The target is primosomal replication protein N from Burkholderiales: MGDGAANRVELSGVLVEREALRYTPAGIAMLNARLSHGSEAIEAGQPRQLDFELPVRFAGSIAARADRLSLGEQLVVTGFLAPRRRQSKSLVLHVTDFASPGRSTN

The starting binder was a nanobody: EVQLQASGGGLVQPGGSLRLSCAASGISLKFHPMSWYRQAPGKQREVVATIISPGKIVYQDSVEGRFTISRDMAKNTVYLQMNSLKPEDTAVYFCNAFIISASPENYWGQGTQVTVSS

Co-folded model of the target and the binder:
Amino acid sequence: MGDGAANRVELSGVLVEREALRYTPAGIAMLNARLSHGSEAIEAGQPRQLDFELPVRFAGSIAARADRLSLGEQLVVTGFLAPRRRQSKSLVLHVTDFASPGRSTN
Amino acid sequence: EVQLQASGGGLVQPGGSLRLSCAASGISLKFHPMSWYRQAPGKQREVVATIISPGKIVYQDSVEGRFTISRDMAKNTVYLQMNSLKPEDTAVYFCNAFIISASPENYWGQGTQVTVSS
């Protein structure tokens, strides 16, 4: 966890792409995926429509849990942003926890 | 407020077809994902198809090529066309609206039974 600096994202989305679960040479489970997000936000007092996809990464026990998700699953994720690769301008959301509201009976 | 009304279930033989409808009121379908889920006896509810926005649709692997999700914005209705039905498709089918707000809300329609048996 970052000490003294904020880097926390909470995002609702739909799982639209995922790769197969894989393991690093050190045996850590990894799963790359994409979430689709749509919403309306207020910006400077005005409504703004948002529609975008965000690459996400699950690691360790989180990846093992995520491996059970089907495409089309609705998710709420929490995590932190980091570059895809060192010095990349592209960001990935590293998921530290997630829930699937669509599996609730109510 | 938000109401979802699913219909179109029934009993069909393997290889048959059914069309499910989900009429929505109190919600605009423009930016909200709409999904069909199903639940077989003794199993957890599972996502079958999701329509996120125009041209952005996701299917469960086991139904891709057989099921088609669509929507009619004028009627504020989502459809699930189910072809080549198999006994494994037997379940109660639910429609779902995923509403994104400051407090996430997950709205379900009443279920409609689909039974595929000879």
């Amino acid at each position: 966890m970052g000490d003294g600096a904020a880097n926390r994202v909470e995002l609702s989305g739909v799982l639209v792409e995922r790769e197969a679960l894989r393991y690093t040479p050190a045996g850590i489970a990894m799963l790359n995926a994409r979430l689709s997000h749509g919403s309306e936000a207020i910006e400077a007092g005005q409504p703004r429509q948002l529609d975008f996809e965000l690459p996400v990464r699950f690691a360790g026990s989180i990846a093992a849990r995520a491996d059970r998700l089907s495409l089309g699953e609705q998710l709420v994720v929490t995590g932190f942003l980091a570059p895809r690769r060192r010095q990349s301008k592209s960001l990935v959301l590293h998921v530290t926890d997630f829930a699937s509201p669509g599996r609730s009976t109510n | 407020e938000v109401q979802l009304q699913a219909s179109g279930g029934g009993l069909v033989q393997p290889g048959g077809s059914l069309r499910l409808s989900c009429a929505a009121s109190g919600i605009s379908l423009k930016f909200h994902p709409m999904s069909w889920y199903r639940q077989a006896p003794g199993k957890q509810r599972e996502v079958v198809a999701t329509i996120i926005s125009p041209g952005k649709i996701v299917y469960q692997d086991s139904v891709e090529g057989r099921f088609t999700i669509s929507r009619d914005m004028a009627k504020n209705t989502v459809y699930l066309q189910m072809n080549s039905l198999k006994p494994e498709d037997t379940a109660v089918y639910f429609c779902n609206a995923f509403i994104i707000s400051a407090s996430p809300e997950n709205y379900w329609g009443q279920g409609t039974q689909v039974t595929v048996s000879s």

The site was a stretch of the target's β-strands, including Ser12 to Val16 and Gly72 to Gln74, with a short helix at Pro101 and Gly102 alongside. The nanobody met it with all three CDR loops and some framework residues. Numbering runs sequentially along each chain and follows no antibody scheme. All structures and outcomes here were computed, so every verdict on binding is a prediction drawn from a modeled interface.

Step 1 combined I52H, F98G and I100R, and was computed to be unfavorable. His52 kept the contact with the target's Val14, but Gly98 traded a ring lying against Gln74 and Pro101 for a backbone hydrogen bond to Gln74. Arg100 left the target's Ser12 and only grazed Ser39, while the binder's Lys56 lost its hydrogen bond to Ser36. Poorer packing may have been the cost, though no single edit could be blamed. The starting design remained the running best.

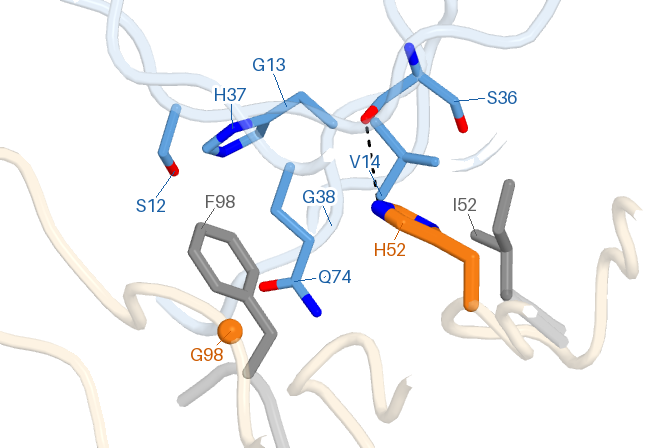
F98G and I52H near the target's Val14 and Gln74, with old side chains in gray, new ones in orange and target residues in blue. Each close-up shows one of several predicted models, with close polar atoms joined by dashes; only those that persist from model to model count as bonds in the text.

Step 2 tried F98T alone, which was computed to be about neutral. Threonine gave up the target's Pro101 but stayed against Gln74 and added a hydrogen bond to it. The gain and loss may have canceled, and the edit was not kept.

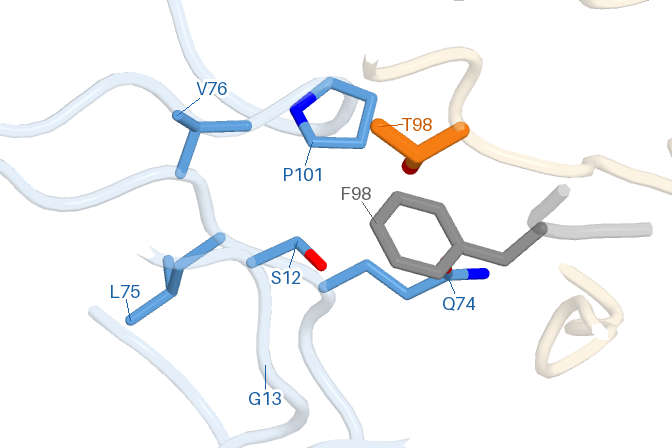
F98T beside the target's Gln74 and Pro101.

In step 3, S35D was computed to be strongly unfavorable. The binder's Ser35, in CDR1, had hydrogen-bonded to the target's Gln74. With aspartate the complex could not be modeled reliably, so there were no new contacts to read. One plausible reason is that burying a carboxylate strips away its water without supplying a countercharge.

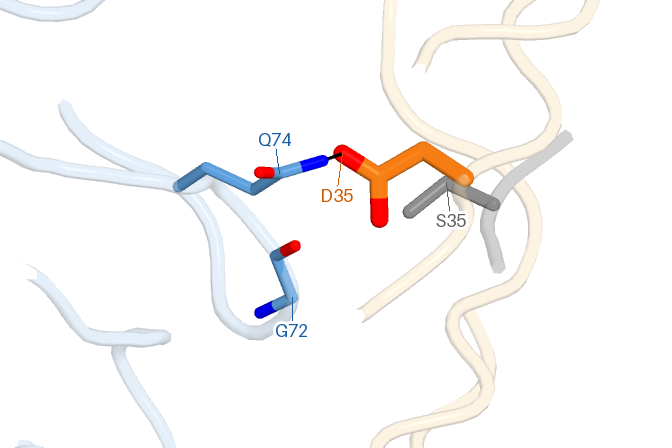
S35D near the target's Gly72 and Gln74.

Step 4 brought F31K, A102E and N106V, with no appreciable computed change. In CDR1, a phenylalanine resting on the target's Gln49 became a lysine forming a salt bridge with Glu40. In CDR3, position 102 had no lasting contact before or after, and Val106 touched the target's Pro101 as asparagine had. The set was dropped despite its new charge pair.

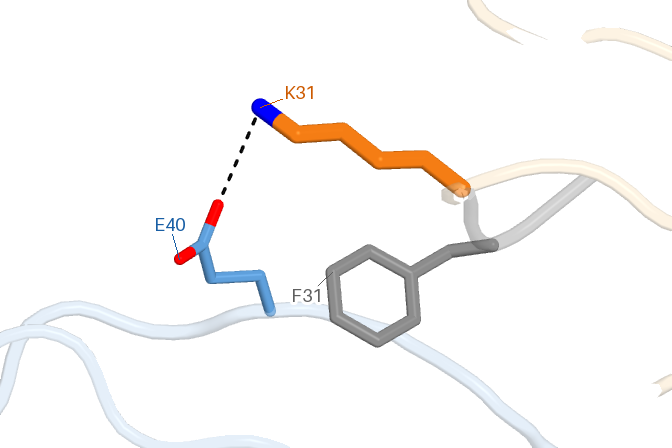
F31K and the target's Glu40, with the old binder laid onto the new pose.

T50Q, in step 5, was computed to be highly unfavorable. The binder's Thr50, in CDR2, had nestled against the target's Val14 and Gly72 and hydrogen-bonded to the Gly72 backbone. Glutamine left the binding geometry uncertain. It can form hydrogen bonds too, but its polar group sits farther out, probably too far for such a close approach.

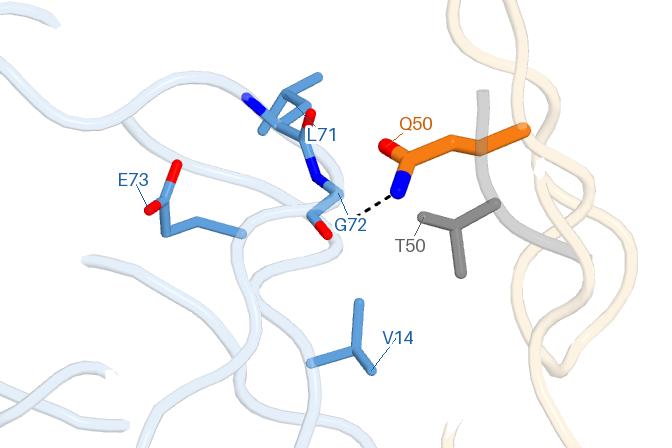
T50Q among the target's Val14, Leu71, Gly72 and Glu73.

Step 6 made the edit V58L and was computed to be favorable. Valine at this CDR2 position had touched the target's Leu71 and Gly72. Leucine kept both and reached Val16 as well, suggesting that the extra carbon covered more of a hydrophobic patch. The design improved even though the binder's Ser35 lost its hydrogen bond to Gln74, and it became the running best.

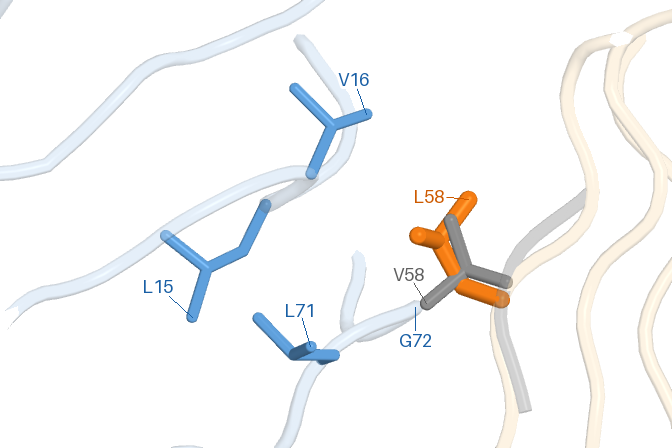
V58L with the target's Leu15, Val16, Leu71 and Gly72.

Step 7 tested T50H, an edit computed to be very unfavorable. Threonine had still been hydrogen-bonded to the backbone of the target's Gly72, and histidine yielded no trustworthy model of the complex. As with glutamine, a larger polar side chain apparently could not stand in for a short hydroxyl.

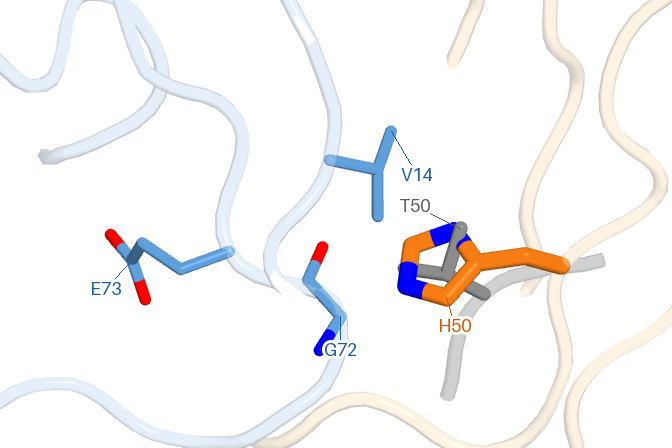
T50H near the target's Val14, Gly72 and Glu73.

For step 8, I52W, L58V and N106D together were computed to be unfavorable. Trp52 extended from the target's Val14 to Val16 and Ser36, Val58 let go of Val16, and Asp106 settled against Pro101. The binder shifted, gaining some contacts through CDR1 but losing the salt bridge from its Lys56 to Glu53 and the hydrogen bond from its Asn96 to Gln74. Undoing the leucine probably contributed, and the tryptophan's wider reach did not rescue the set.

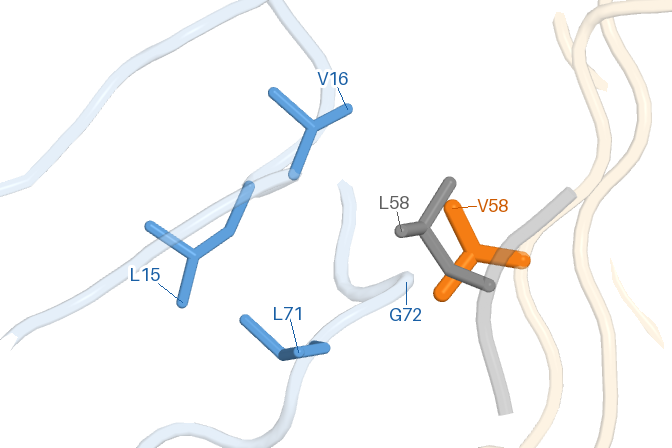
L58V alongside the target's Val16, Leu71 and Gly72.

The edits of step 9, T50V, F98Y and I100L, were computed to be strongly unfavorable. Val50 still touched the target's Gly72 but could not hydrogen-bond to its backbone. Tyr98 stayed on Gln74 and Leu100 met Gly38, while the binder's Val47 and Leu58 came away from Glu73 and Leu71, respectively. Valine is nearly threonine's shape, which makes the missing hydroxyl a natural suspect, although it was not tested alone.

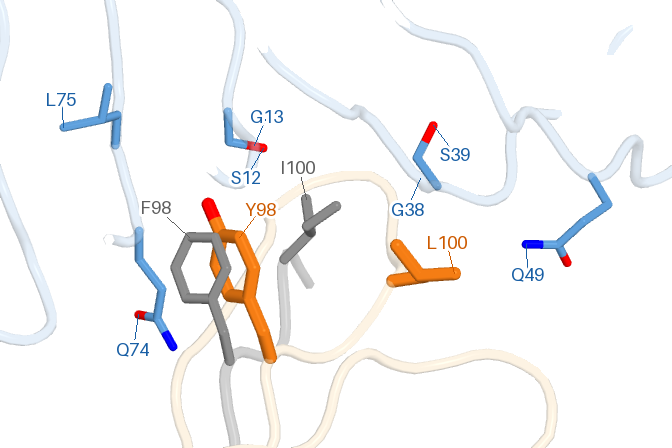
F98Y and I100L near the target's Ser12, Gly38 and Gln74.

Step 10, F98H, was computed to be unfavorable. Histidine lay against the target's Gln74 just as phenylalanine had, but the binder moved, and its Ser35 regained the hydrogen bond to Gln74. These contacts did not explain the decline.

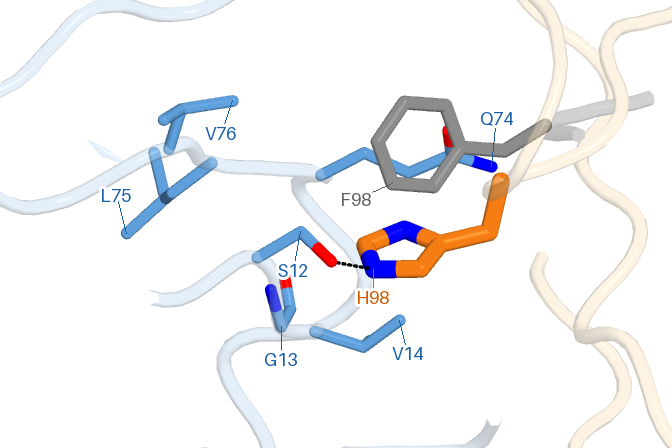
F98H with the target's Ser12, Val14 and Gln74.

In step 11 came S53A, I57E and E105I, and the computed effect was favorable. The binder's positions 53 and 57 made no persistent contact in either form, and Ile105 lost the faint touch that glutamate had made with the target's Val76. The gain appeared elsewhere, where the framework's Arg45 met the target's Thr105. Any benefit may have been indirect, and the contacts left its source unclear. All three edits entered the running best.

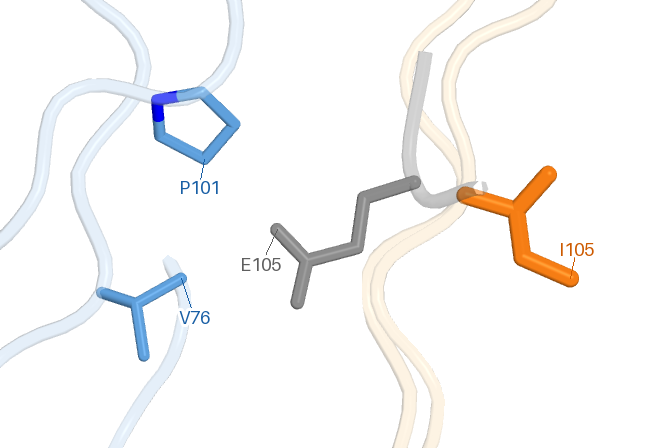
E105I near the target's Val76 and Pro101.

Step 12 paired K56S with L58K, a combination computed to be heavily unfavorable. The binder's Lys56 had formed a salt bridge with the target's Glu53, and Leu58 had covered Val16, Leu71 and Gly72. The variant could not be placed on the target with any certainty. Removing a charge from an acidic neighborhood and putting one on a hydrophobic patch could each have done harm.

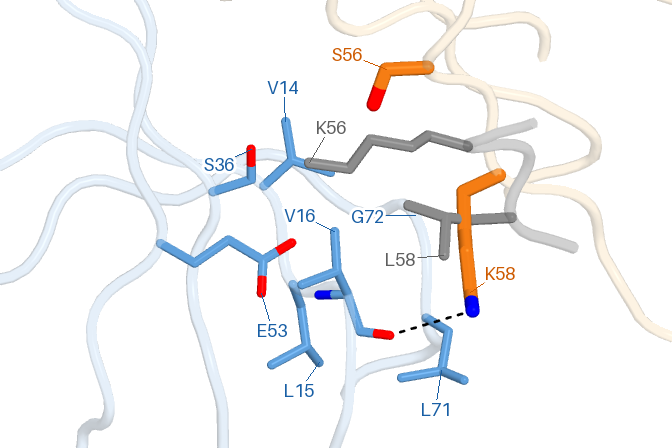
L58K and K56S with the target's Val16, Glu53 and Leu71.

S35N, Y59V and F98L made up step 13, which was computed to be sharply unfavorable. Beforehand, the binder's Ser35 and Tyr59 had only brushed the target's Gly72 and Leu71, respectively, and Phe98 had rested on Gln74. Afterward no dependable binding mode emerged. Given the aspartate result, position 35 may have had little room beyond serine, but the other edits could also have been responsible.

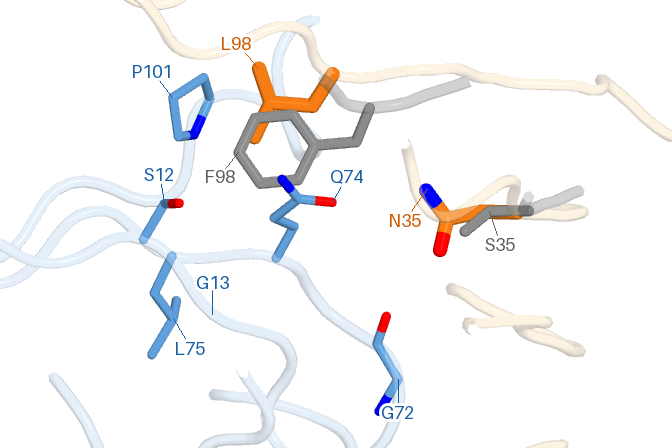
F98L and S35N near the target's Gly72, Gln74 and Pro101.

Step 14 was the single CDR3 edit P104A, computed to be unfavorable. Proline had only skimmed the target's Ser12, and alanine made no lasting contact. Elsewhere, the binder's Tyr37 and Asn106 lost hydrogen bonds to Gln74, while Ser35 gained one and Thr50 and Phe98 picked up packing contacts. Proline restricts the backbone, so it may have been holding the loop in a useful shape.

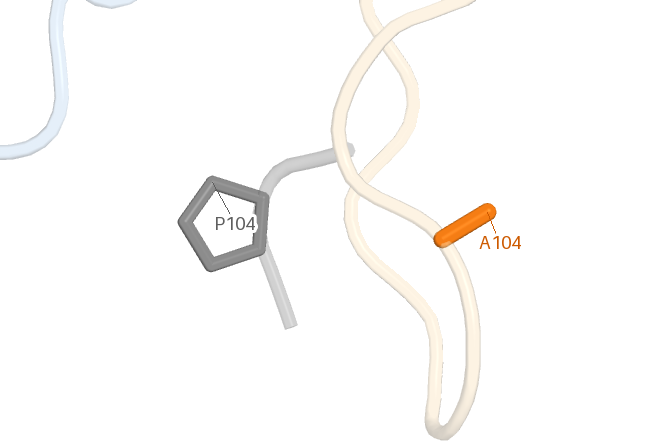
P104A, with the old binder laid onto the new pose and no target residue close enough to draw.

Step 15 introduced P54N and K56R in CDR2 and was computed to be favorable. Position 54 stayed clear of the target. Arg56 kept lysine's salt bridge to the target's Glu53, added one to Glu17 and hydrogen-bonded to the backbone of Val16. Arginine's broad guanidinium group can serve several partners at once, making it the likelier contributor, though it was not isolated. Both edits were carried forward.

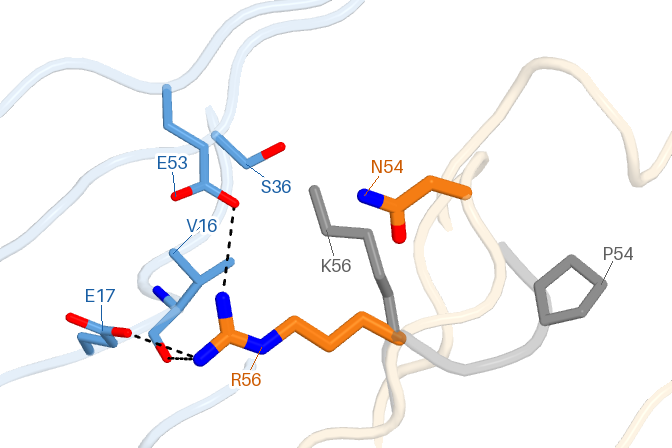
K56R and P54N with the target's Val16, Glu17 and Glu53.

With P33V, F98W and I100M, step 16 was computed to be favorable. Val33 preserved proline's contact with the target's Val14, and Met100 preserved isoleucine's with Ser12, Gly13 and His37. Trp98 held on to Gln74 and also spread across Ser12, Gly13 and Val14. Glycine leaves a strand's surface open, which plausibly suited the broad indole ring, but the credit belonged to the trio. This became the running best, despite a lost hydrogen bond from the binder's Arg45 to the backbone of the target's Ser104.

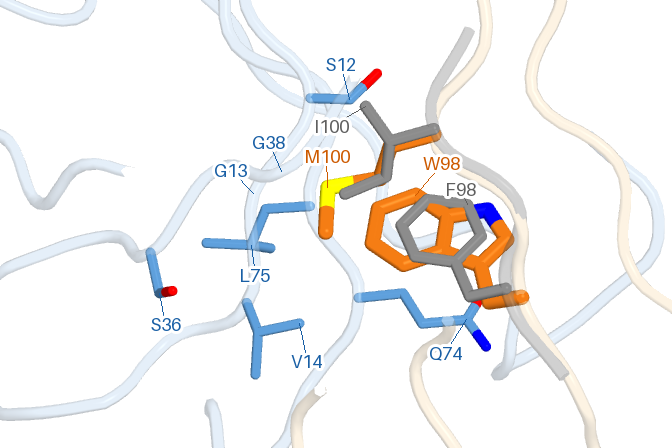
I100M and F98W over the target's Ser12, Gly13, Val14 and Gln74.

Step 17 applied M100I and N106T, which were computed to be unfavorable. Ile100 kept the target's Ser12 but lost Gly13 and His37. Thr106 gave up asparagine's hydrogen bond to Gln74, remaining only loosely near it and Pro101. Isoleucine had covered the wider patch before step 16, so flexible methionine may simply have fitted better next to Trp98. The lost hydrogen bond could equally have explained the result.

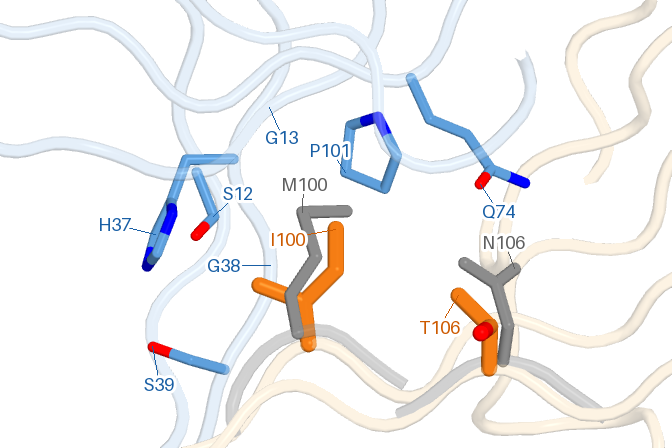
M100I and N106T near the target's Ser12, Gly13, His37 and Gln74.

In step 18, I52V and N106D were computed to be strongly unfavorable. The smaller Val52 still touched the target's Val14. Asp106 lost the hydrogen bond to Gln74 and made just a glancing contact with Pro101, and a restored bond from the binder's Ser35 to Gln74 did not compensate. Aspartate cannot donate a side-chain hydrogen bond as asparagine can, and its charge may have been costly, though thinner packing at 52 was also possible.

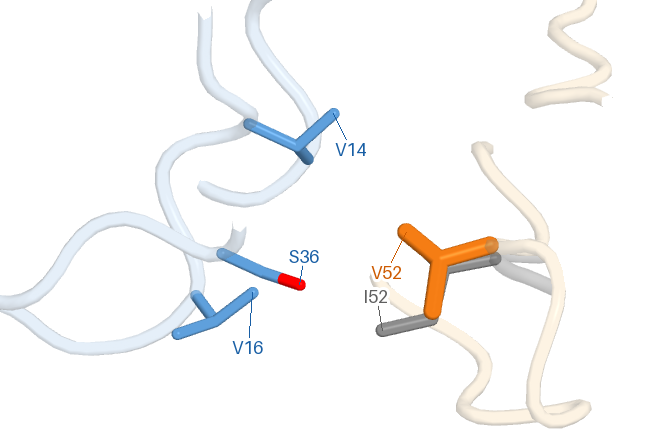
I52V beside the target's Val14, Val16 and Ser36.

The best design overall came from step 16: EVQLQASGGGLVQPGGSLRLSCAASGISLKFHVMSWYRQAPGKQREVVATIIANGRELYQDSVEGRFTISRDMAKNTVYLQMNSLKPEDTAVYFCNAWIMSASPINYWGQGTQVTVSS

It carried P33V, S53A, P54N, K56R, I57E, V58L, F98W, I100M and E105I. Its interface was modeled with confidence, and its predicted binding was far better than that of the starting nanobody.

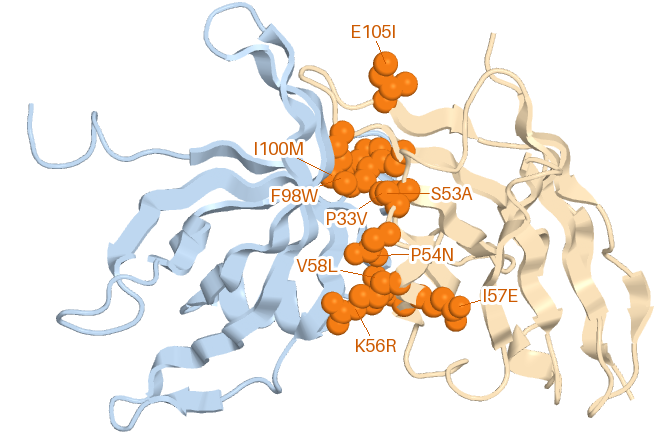
The whole final complex, with the target in pale blue, the binder in pale orange and the side chains that differ from the start as orange spheres.

For this target, the predictions favor nonpolar cover over the strands, secured by well-placed polar groups. In CDR2 they favor a short hydroxyl at binder position 50 for the backbone of the target's Gly72, leucine at 58 for Val16 and Leu71, and arginine at 56 for Glu17 and Glu53. The binder's Val33 and Ile52 supplied hydrophobic contact with Val14, while its Trp98 and Met100 covered Ser12 and Gly13. The target's Gln74 was a hub for hydrogen bonds from the binder's Tyr37, Asn96 and Asn106, and the framework's Arg45, Val47 and Trp108 extended the interface around Gly72 and Gly102. Of the retained edits, only V58L was tested alone, so the others were supported as groups.

The predictions argue against larger polar residues at binder position 50, aspartate at 35, histidine at 98 and replacing Pro104 with alanine. Less directly, they warn against valine at 50, asparagine at 35, aspartate at 106, and losing the positive charge at 56 while placing one at 58. They favor judging each edit by the whole interface, since a new salt bridge or hydrogen bond often came with no predicted improvement.